# Side-chain replacements in a minibinder against a DUF4262 domain-containing protein

The target was a DUF4262 domain-containing protein from the Bacillus cereus group.

Target sequence: MESFKQEQELRKKASLETFGWYTDVAEPIDVEQGILNMHTVGVEQTYKHKDFQIVVYMPPNLAHIFFSMLVERVKNGETIEVNKRYDDILENYDVYFVERTENGRNVLRMILPDKKGNFPEDEGYDPAFCNQLHEELLH

Starting binder sequence: SLQVQMEYVMALIIRTRKVLKRRLAELARMRDEGEDLEELEKKIEDTKIFLSQLIEIYAELKAQQ

All structures and binding changes described here were computational predictions, not experimental observations.

## Trial 1: L12M and L54Y

With L12M and L54Y in place, the binder was predicted to fall far short of the starting design, which remained the reference (the best design so far). Binder Leu12, in helix 1, had rested against target Phe66, Met69 and Leu90, and binder Leu54, in helix 2, against target Ile65. The variant could not be placed reliably on the target. A more flexible methionine or a bulkier tyrosine may have fitted these hydrophobic surfaces poorly, but their effects were not separated.

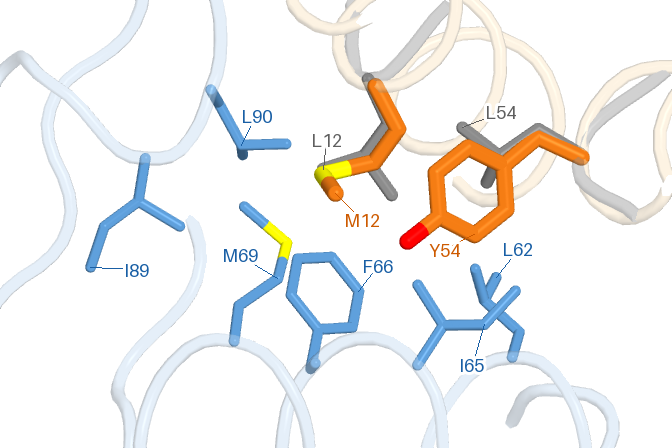
L12M and L54Y laid onto the earlier pose, with old side chains in gray, new ones in orange and target residues, including Ile65, Phe66, Met69 and Leu90, in blue. The close-ups each come from a single predicted structure, whose polar contacts are dashed; the text goes by what most predictions agree on, which may be fewer bonds.

## Trial 2: T16M

Given T16M, the binder was expected to bind far better. Its Thr16, in helix 1, had made no lasting contact, whereas methionine packed against target Met69, probably extending the hydrophobic interface. Among other changes, binder Arg23 gained a salt bridge to target Glu72, while binder Phe50 moved from target Met69 to Ser68. This variant became the reference.

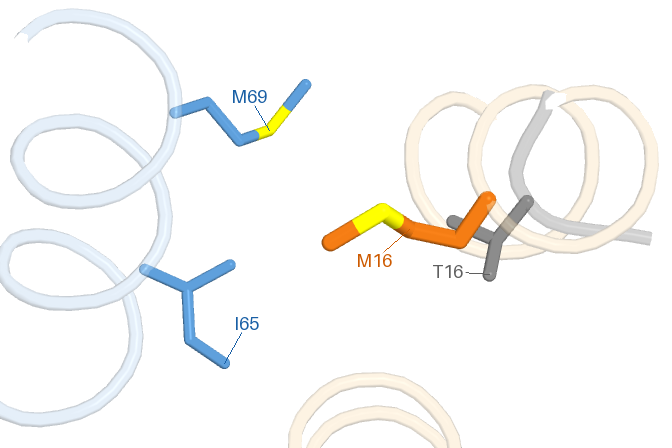
T16M with target Ile65 and Met69.

## Trial 3: S1Q and A11W

For S1Q with A11W, the model expected binding to fall. Binder Ala11 had sat against target Leu90 and Tyr93, its backbone hydrogen-bonded to that of target Glu91. Tryptophan kept Tyr93 and reached target Lys115 but gave up the other contacts, and the binder shifted. Although the binder's N-terminal Gln1 gained a hydrogen bond to target Tyr57, the large indole may have prevented a close approach to the target's Glu91 loop. Neither replacement was kept.

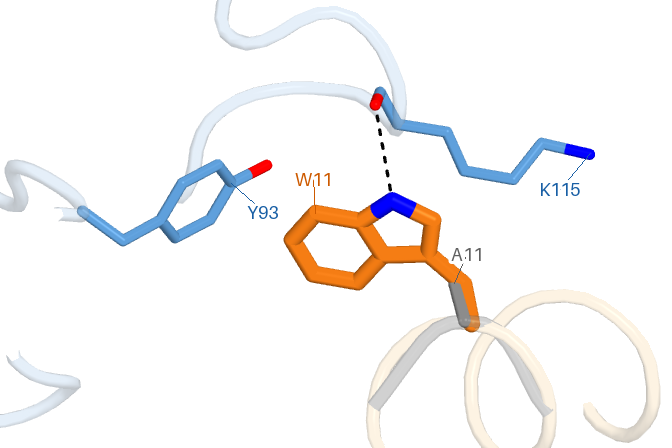
A11W with target Tyr93 and Lys115, the old binder laid onto the new pose.

## Trial 4: K18R, A28E, K42E and F50R

After K18R, A28E, K42E and F50R, predicted binding improved over the reference. In helix 2, binder Phe50 had touched only target Ser68. Arginine hydrogen-bonded to that serine, lay against target Ile65 and Met69, and formed a salt bridge with target Glu72. Binder Arg18 preserved the lysine's salt bridge to target Glu91, while binder positions 28 and 42 still made no persistent contact. F50R therefore seemed the likeliest contributor, although it was not isolated. All four were carried forward.

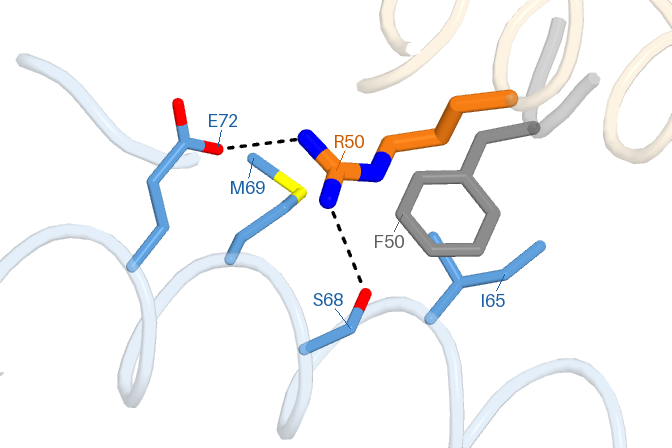
F50R with target Ile65, Ser68, Met69 and Glu72.

## Trial 5: I14E

In brief, the prediction for I14E was much weaker binding. Binder Ile14, in helix 1, had leaned on target Glu91, but glutamate found no stable partner. The binder shifted, losing contacts that included the hydrogen bond from its Glu7 to target Tyr93. Repulsion between the new carboxylate and target Glu91 was a plausible cause, as was the lost packing.

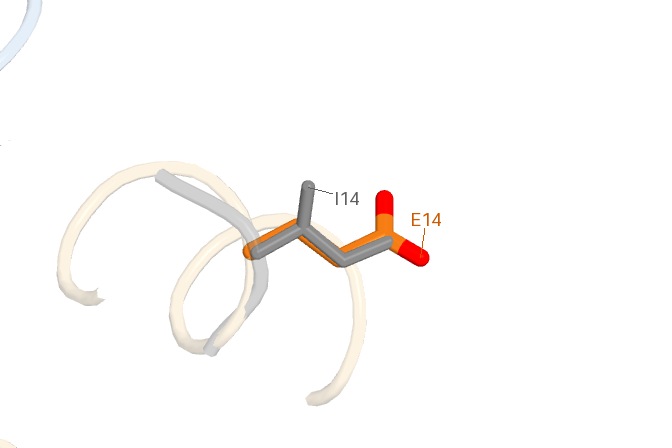
I14E with the old binder laid onto the new pose and no target residue near enough to draw.

## Trial 6: V9L

All told, the V9L variant was predicted to bind far more weakly. Either side chain at this helix 1 position touched target Leu62. Binder Gln3 lost its packing against target Lys115, and binder Arg50 against target Ile65, but other contacts appeared, such as binder Tyr8 with target Val56. These exchanges did not explain so large a decline.

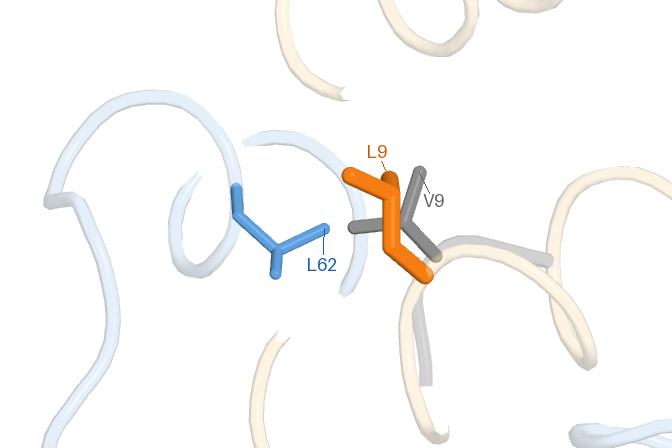
V9L with target Leu62.

## Trial 7: I14V and R15M

With I14V and R15M in place, the modelled binder greatly underperformed the reference. Binder Arg15, in helix 1, had hydrogen-bonded to the backbone of target Asp87, packed against target Asp88 and formed a salt bridge with target Glu91, which binder Ile14 also touched. No dependable binding arrangement emerged. Methionine offered this acidic loop no positive charge, a likely problem, although the shorter valine may also have contributed.

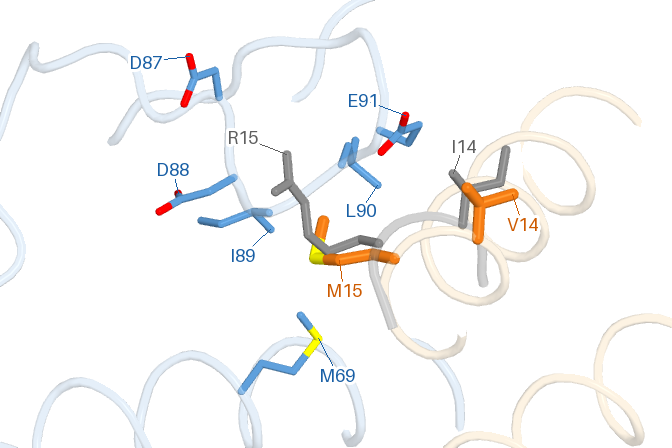
R15M and I14V with target Met69 and the loop from Asp87 to Glu91.

## Trial 8: R15L

Given R15L alone, the binder was expected to bind much worse. Its position on the target became uncertain. Leucine favors helices, but its side chain could reproduce neither the arginine's hydrogen bond to the target Asp87 backbone nor its salt bridge to target Glu91. This single replacement suggested that those polar interactions helped anchor helix 1.

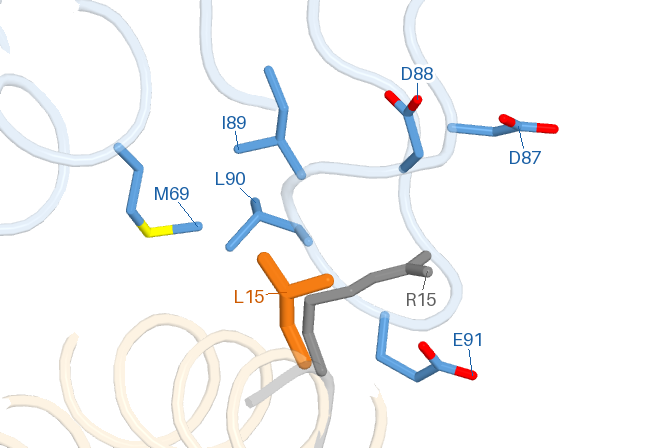
R15L laid onto the earlier pose, with target residues including Asp87, Asp88 and Glu91.

## Trial 9: E7Y, A11Y, L12A and R15Q

For E7Y, A11Y, L12A and R15Q, the model expected binding to drop sharply. No trustworthy complex was obtained. In the reference, binder Glu7 hydrogen-bonded to target Tyr93, binder Ala11 and Arg15 met the target's Glu91 loop, and binder Leu12 covered the hydrophobic patch around target Phe66. Crowding from the tyrosines, a cavity left by alanine or the loss of arginine's charge could each have mattered.

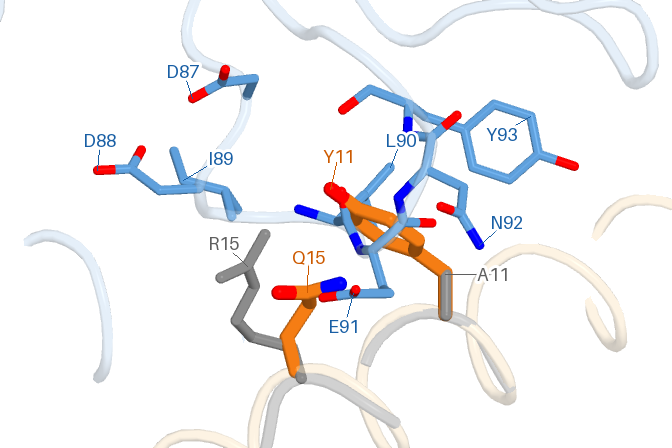
R15Q and A11Y laid onto the earlier pose, with target Asp87 through Tyr93.

## Trial 10: E7L, Y8V, L54W and I57L

After E7L, Y8V, L54W and I57L, predicted binding deteriorated severely. The variant's contacts could not be assigned reliably. Binder Tyr8 had packed against target Met58 and Leu112 and hydrogen-bonded to the backbone of target Pro113, and valine lacked both its reach and its hydroxyl. E7L likewise removed the hydrogen-bond partner of target Tyr93. The helix 2 replacements may also have disturbed packing against target Asn61, Leu62 and Ile65.

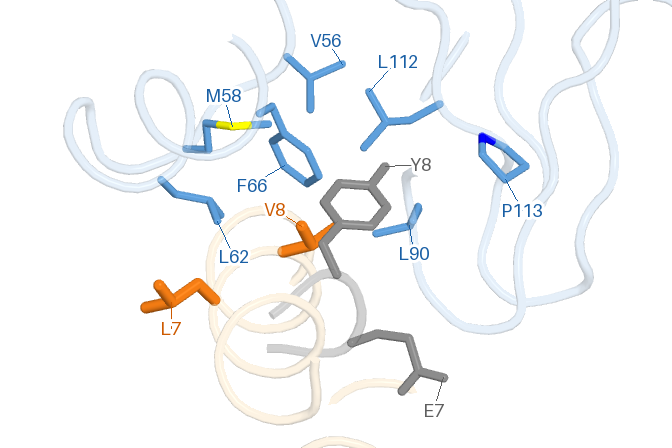
Y8V and E7L with target residues including Met58, Leu112 and Pro113.

## Trial 11: R23Q and I57T

Put briefly, the computed result for R23Q with I57T was far worse. Binder Gln23 did not maintain the arginine's contact with target Glu72, and binder Arg50 also lost its salt bridge to that residue. In helix 2, Thr57 hydrogen-bonded to target Asn61 but gave up the isoleucine's packing against target Asn61 and Leu62. The new hydrogen bond apparently did not offset the lost charge pairing and packing.

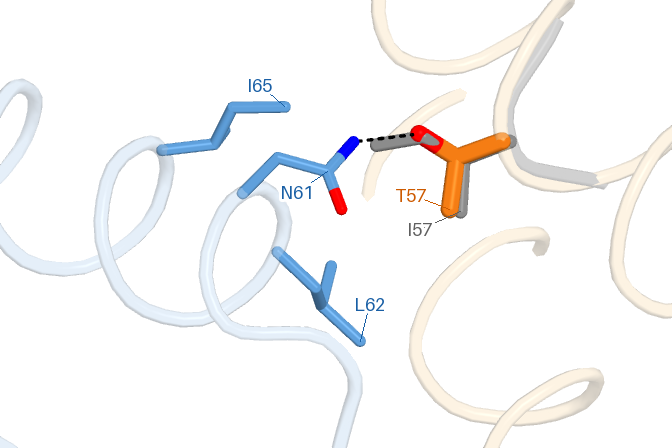
I57T with target Asn61, Leu62 and Ile65.

## Trial 12: R15I

Overall, the R15I variant was predicted to bind much more weakly. As with leucine at this position, no convincing placement was found. The hydrocarbon side chain presumably could not stand in for arginine's guanidinium group beside target Asp87, Asp88 and Glu91, regardless of where it branched.

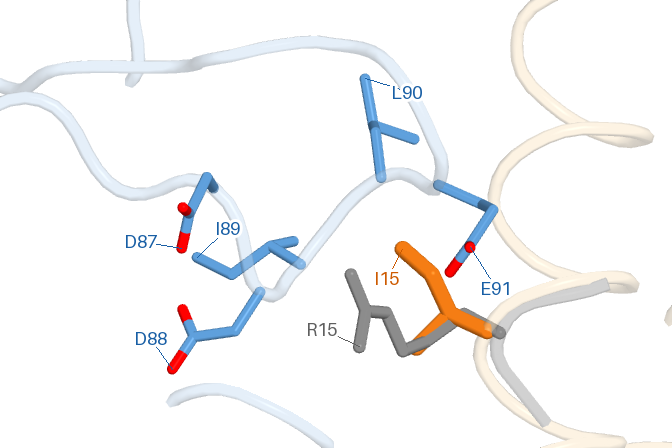
R15I laid onto the earlier pose, with target Asp87 through Glu91.

## Trial 13: E7K and R15I

With E7K and R15I in place, the binder was predicted to trail the reference by a wide margin. Its binding geometry was again unresolved. Lysine replaced the glutamate that had hydrogen-bonded to target Tyr93, and positive charge two helical turns away did not make up for losing binder Arg15. Because R15I had been so damaging alone, the effect of E7K could not be judged.

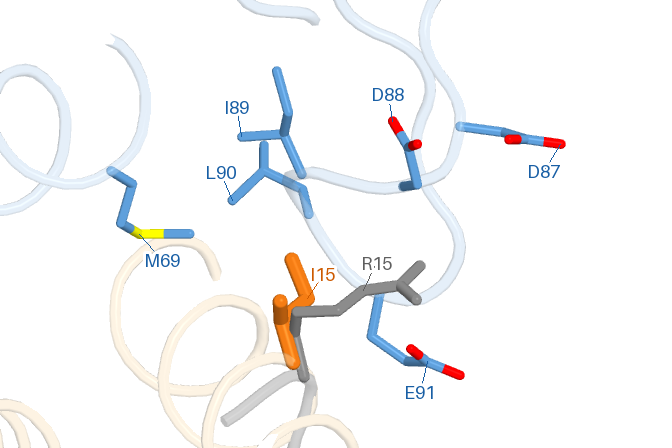
R15I laid onto the earlier pose, with target Met69 and Asp87 through Glu91.

## Trial 14: Q3E and M16L

Given Q3E and M16L, the binder was expected to bind better. Near the start of helix 1, Glu3 turned the glutamine's hydrogen bond with target Lys115 into a salt bridge. Binder Leu16 retained contact with target Met69, while binder Arg50 engaged target Ser68 more closely and left target Ile65. The charge pair, the less flexible leucine or both may have helped. This variant became the reference.

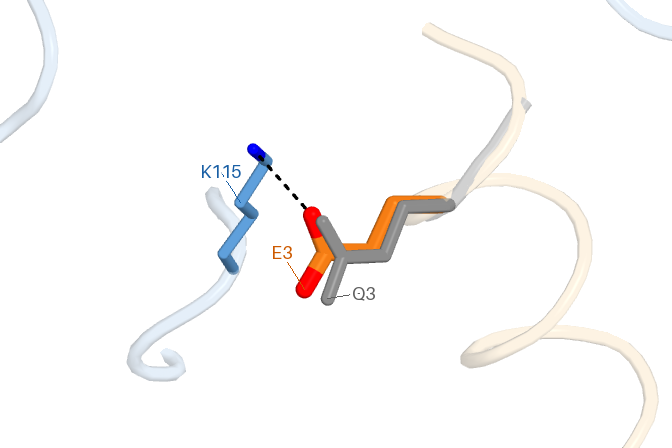
Q3E with target Lys115.

## Trial 15: V4E

For V4E, the model expected a steep fall in binding. Binder Val4 had nestled against target Lys115 and Phe129, whereas glutamate only grazed the lysine. The binder shifted, and its Glu7 left target Tyr93 to pair with target Lys115 in place of binder Glu3. Although the neighboring position accepted an acid, position 4 appeared to need a nonpolar surface against the target's phenylalanine ring.

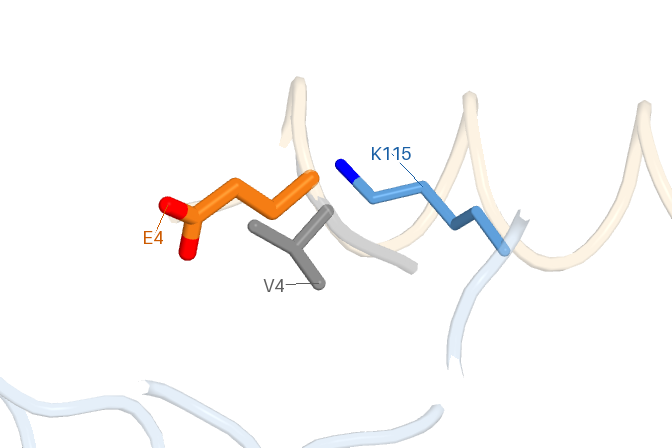
V4E with target Lys115, the old binder laid onto the new pose.

## Trial 16: V9L

All told, V9L in the updated reference gave far weaker predicted binding. Leucine again kept the contact with target Leu62. This time binder Val4 lost its packing against target Lys115, while contacts formed with target Tyr57, Pro59 and Ile65. The cause remained unclear, but both V9L trials loosened packing at target Lys115, hinting that the larger side chain subtly unseated helix 1.

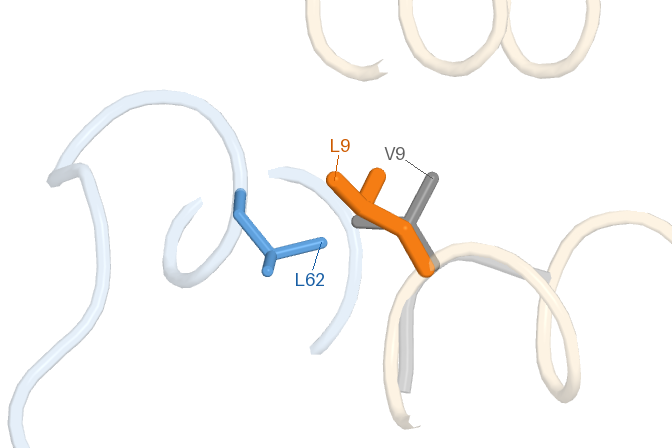
V9L beside target Leu62.

## Trial 17: Q5N, L12N, R23Q and R50Y

After Q5N, L12N, R23Q and R50Y, computed binding deteriorated greatly. The model could not settle on a bound orientation. Binder Gln5 had touched target Met58 and Pro59, which the shorter asparagine might not reach. L12N put a polar amide at a hydrophobic contact, and the other replacements removed the arginines paired with target Glu72. Any of these changes could have contributed.

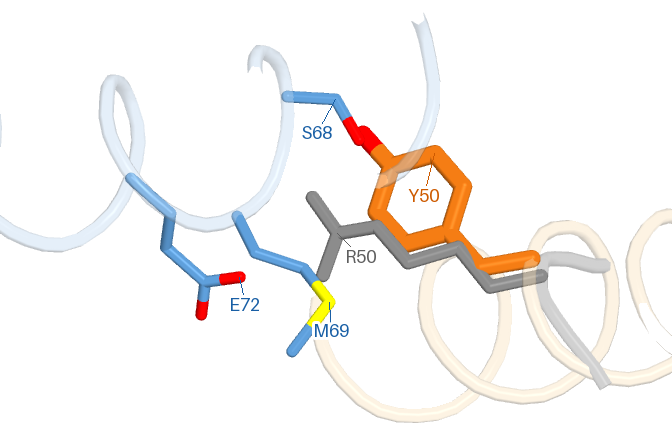
R50Y laid onto the earlier pose, with target Ser68, Met69 and Glu72.

## Trial 18: V4E and Q5R

In short, the prediction for V4E with Q5R was much worse. No credible interface was available to inspect. The loss of binder Val4, which had packed against target Lys115 and Phe129, may have sufficed, given the result for V4E alone. Arginine at binder position 5, where glutamine had met target Met58 and Pro59, provided no rescue.

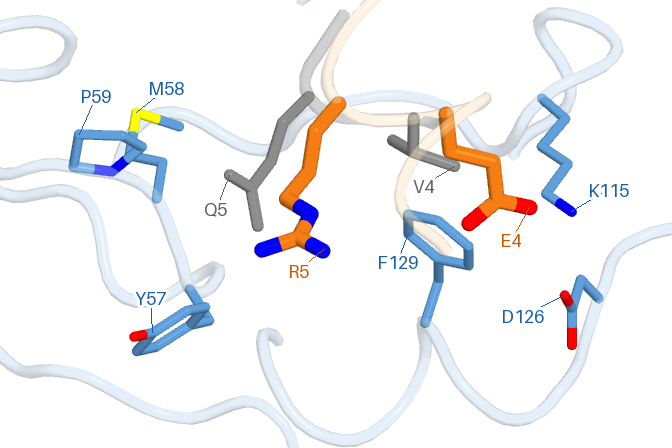
Q5R and V4E laid onto the earlier pose, with target residues including Met58, Pro59, Lys115 and Phe129.

## Trial 19: V4S, A11R, R15K and R50A

With V4S, A11R, R15K and R50A in place, the binder was predicted to perform far below the reference. Its placement was unreliable. Serine offered less nonpolar surface to target Phe129, arginine may have been too large beside target Leu90 and Tyr93, and alanine could not preserve the polar bonds to target Ser68 and Glu72. Lysine kept the charge at binder position 15, but this combination could not show whether that was enough.

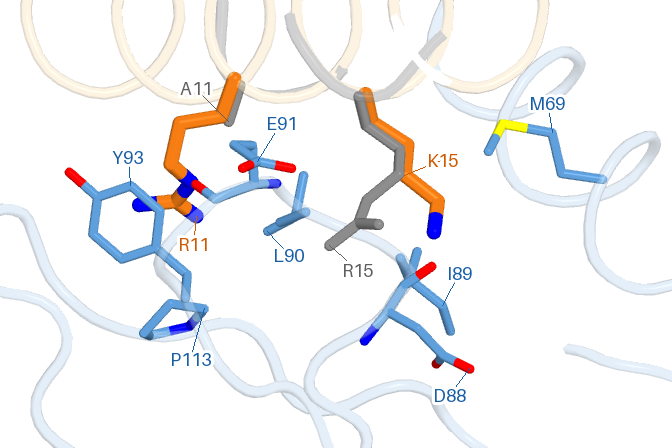
R15K and A11R laid onto the earlier pose, with target residues including Asp88, Leu90, Glu91 and Tyr93.

## The resulting design and the target's preferences

The best design came from trial 14. It carried Q3E, T16L (by way of methionine), K18R, A28E, K42E and F50R, had a confidently modelled interface, and was predicted to bind far better than the starting design.

Final binder sequence: SLEVQMEYVMALIIRLRRVLKRRLAELERMRDEGEDLEELEEKIEDTKIRLSQLIEIYAELKAQQ

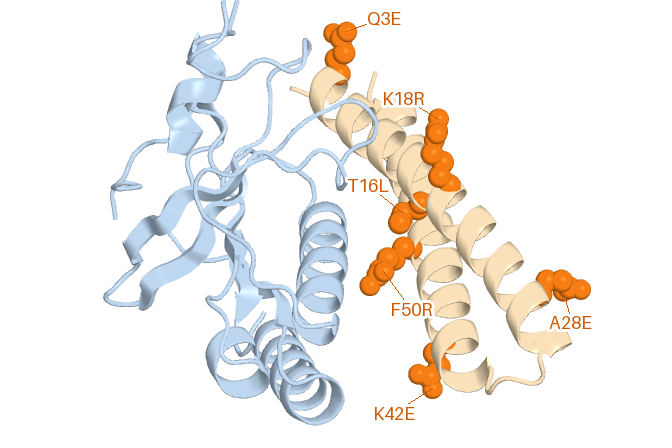
The whole final complex, with the target in pale blue, the binder in pale orange and side chains that differ from the start as orange spheres.

The predictions favored an interface carried mainly by binder helix 1, with closely fitted nonpolar side chains: Val4 against target Phe129, Val9 against target Leu62, Ala11 and Ile14 against the target's Glu91 loop, and Leu12 against target Phe66, Met69 and Leu90. Reaching target Met69 from binder position 16 accompanied the clearest gain, made with methionine, and leucine later kept that contact. Binder Gln5, Glu7, Tyr8, Leu54 and Ile57 also lined the interface, although these, like Ala11 and Leu12, were replaced only in combinations.

Around this core, the predictions favored complementary charges: binder Arg15 and a basic residue at position 18 toward target Glu91, binder Arg23 and Arg50 toward target Glu72, and binder Glu3 toward target Lys115. The evidence was most direct for Arg15. They argued against hydrophobic residues at binder position 15, glutamate at positions 4 and 14, leucine at position 9 and, less certainly, bulky residues at position 11.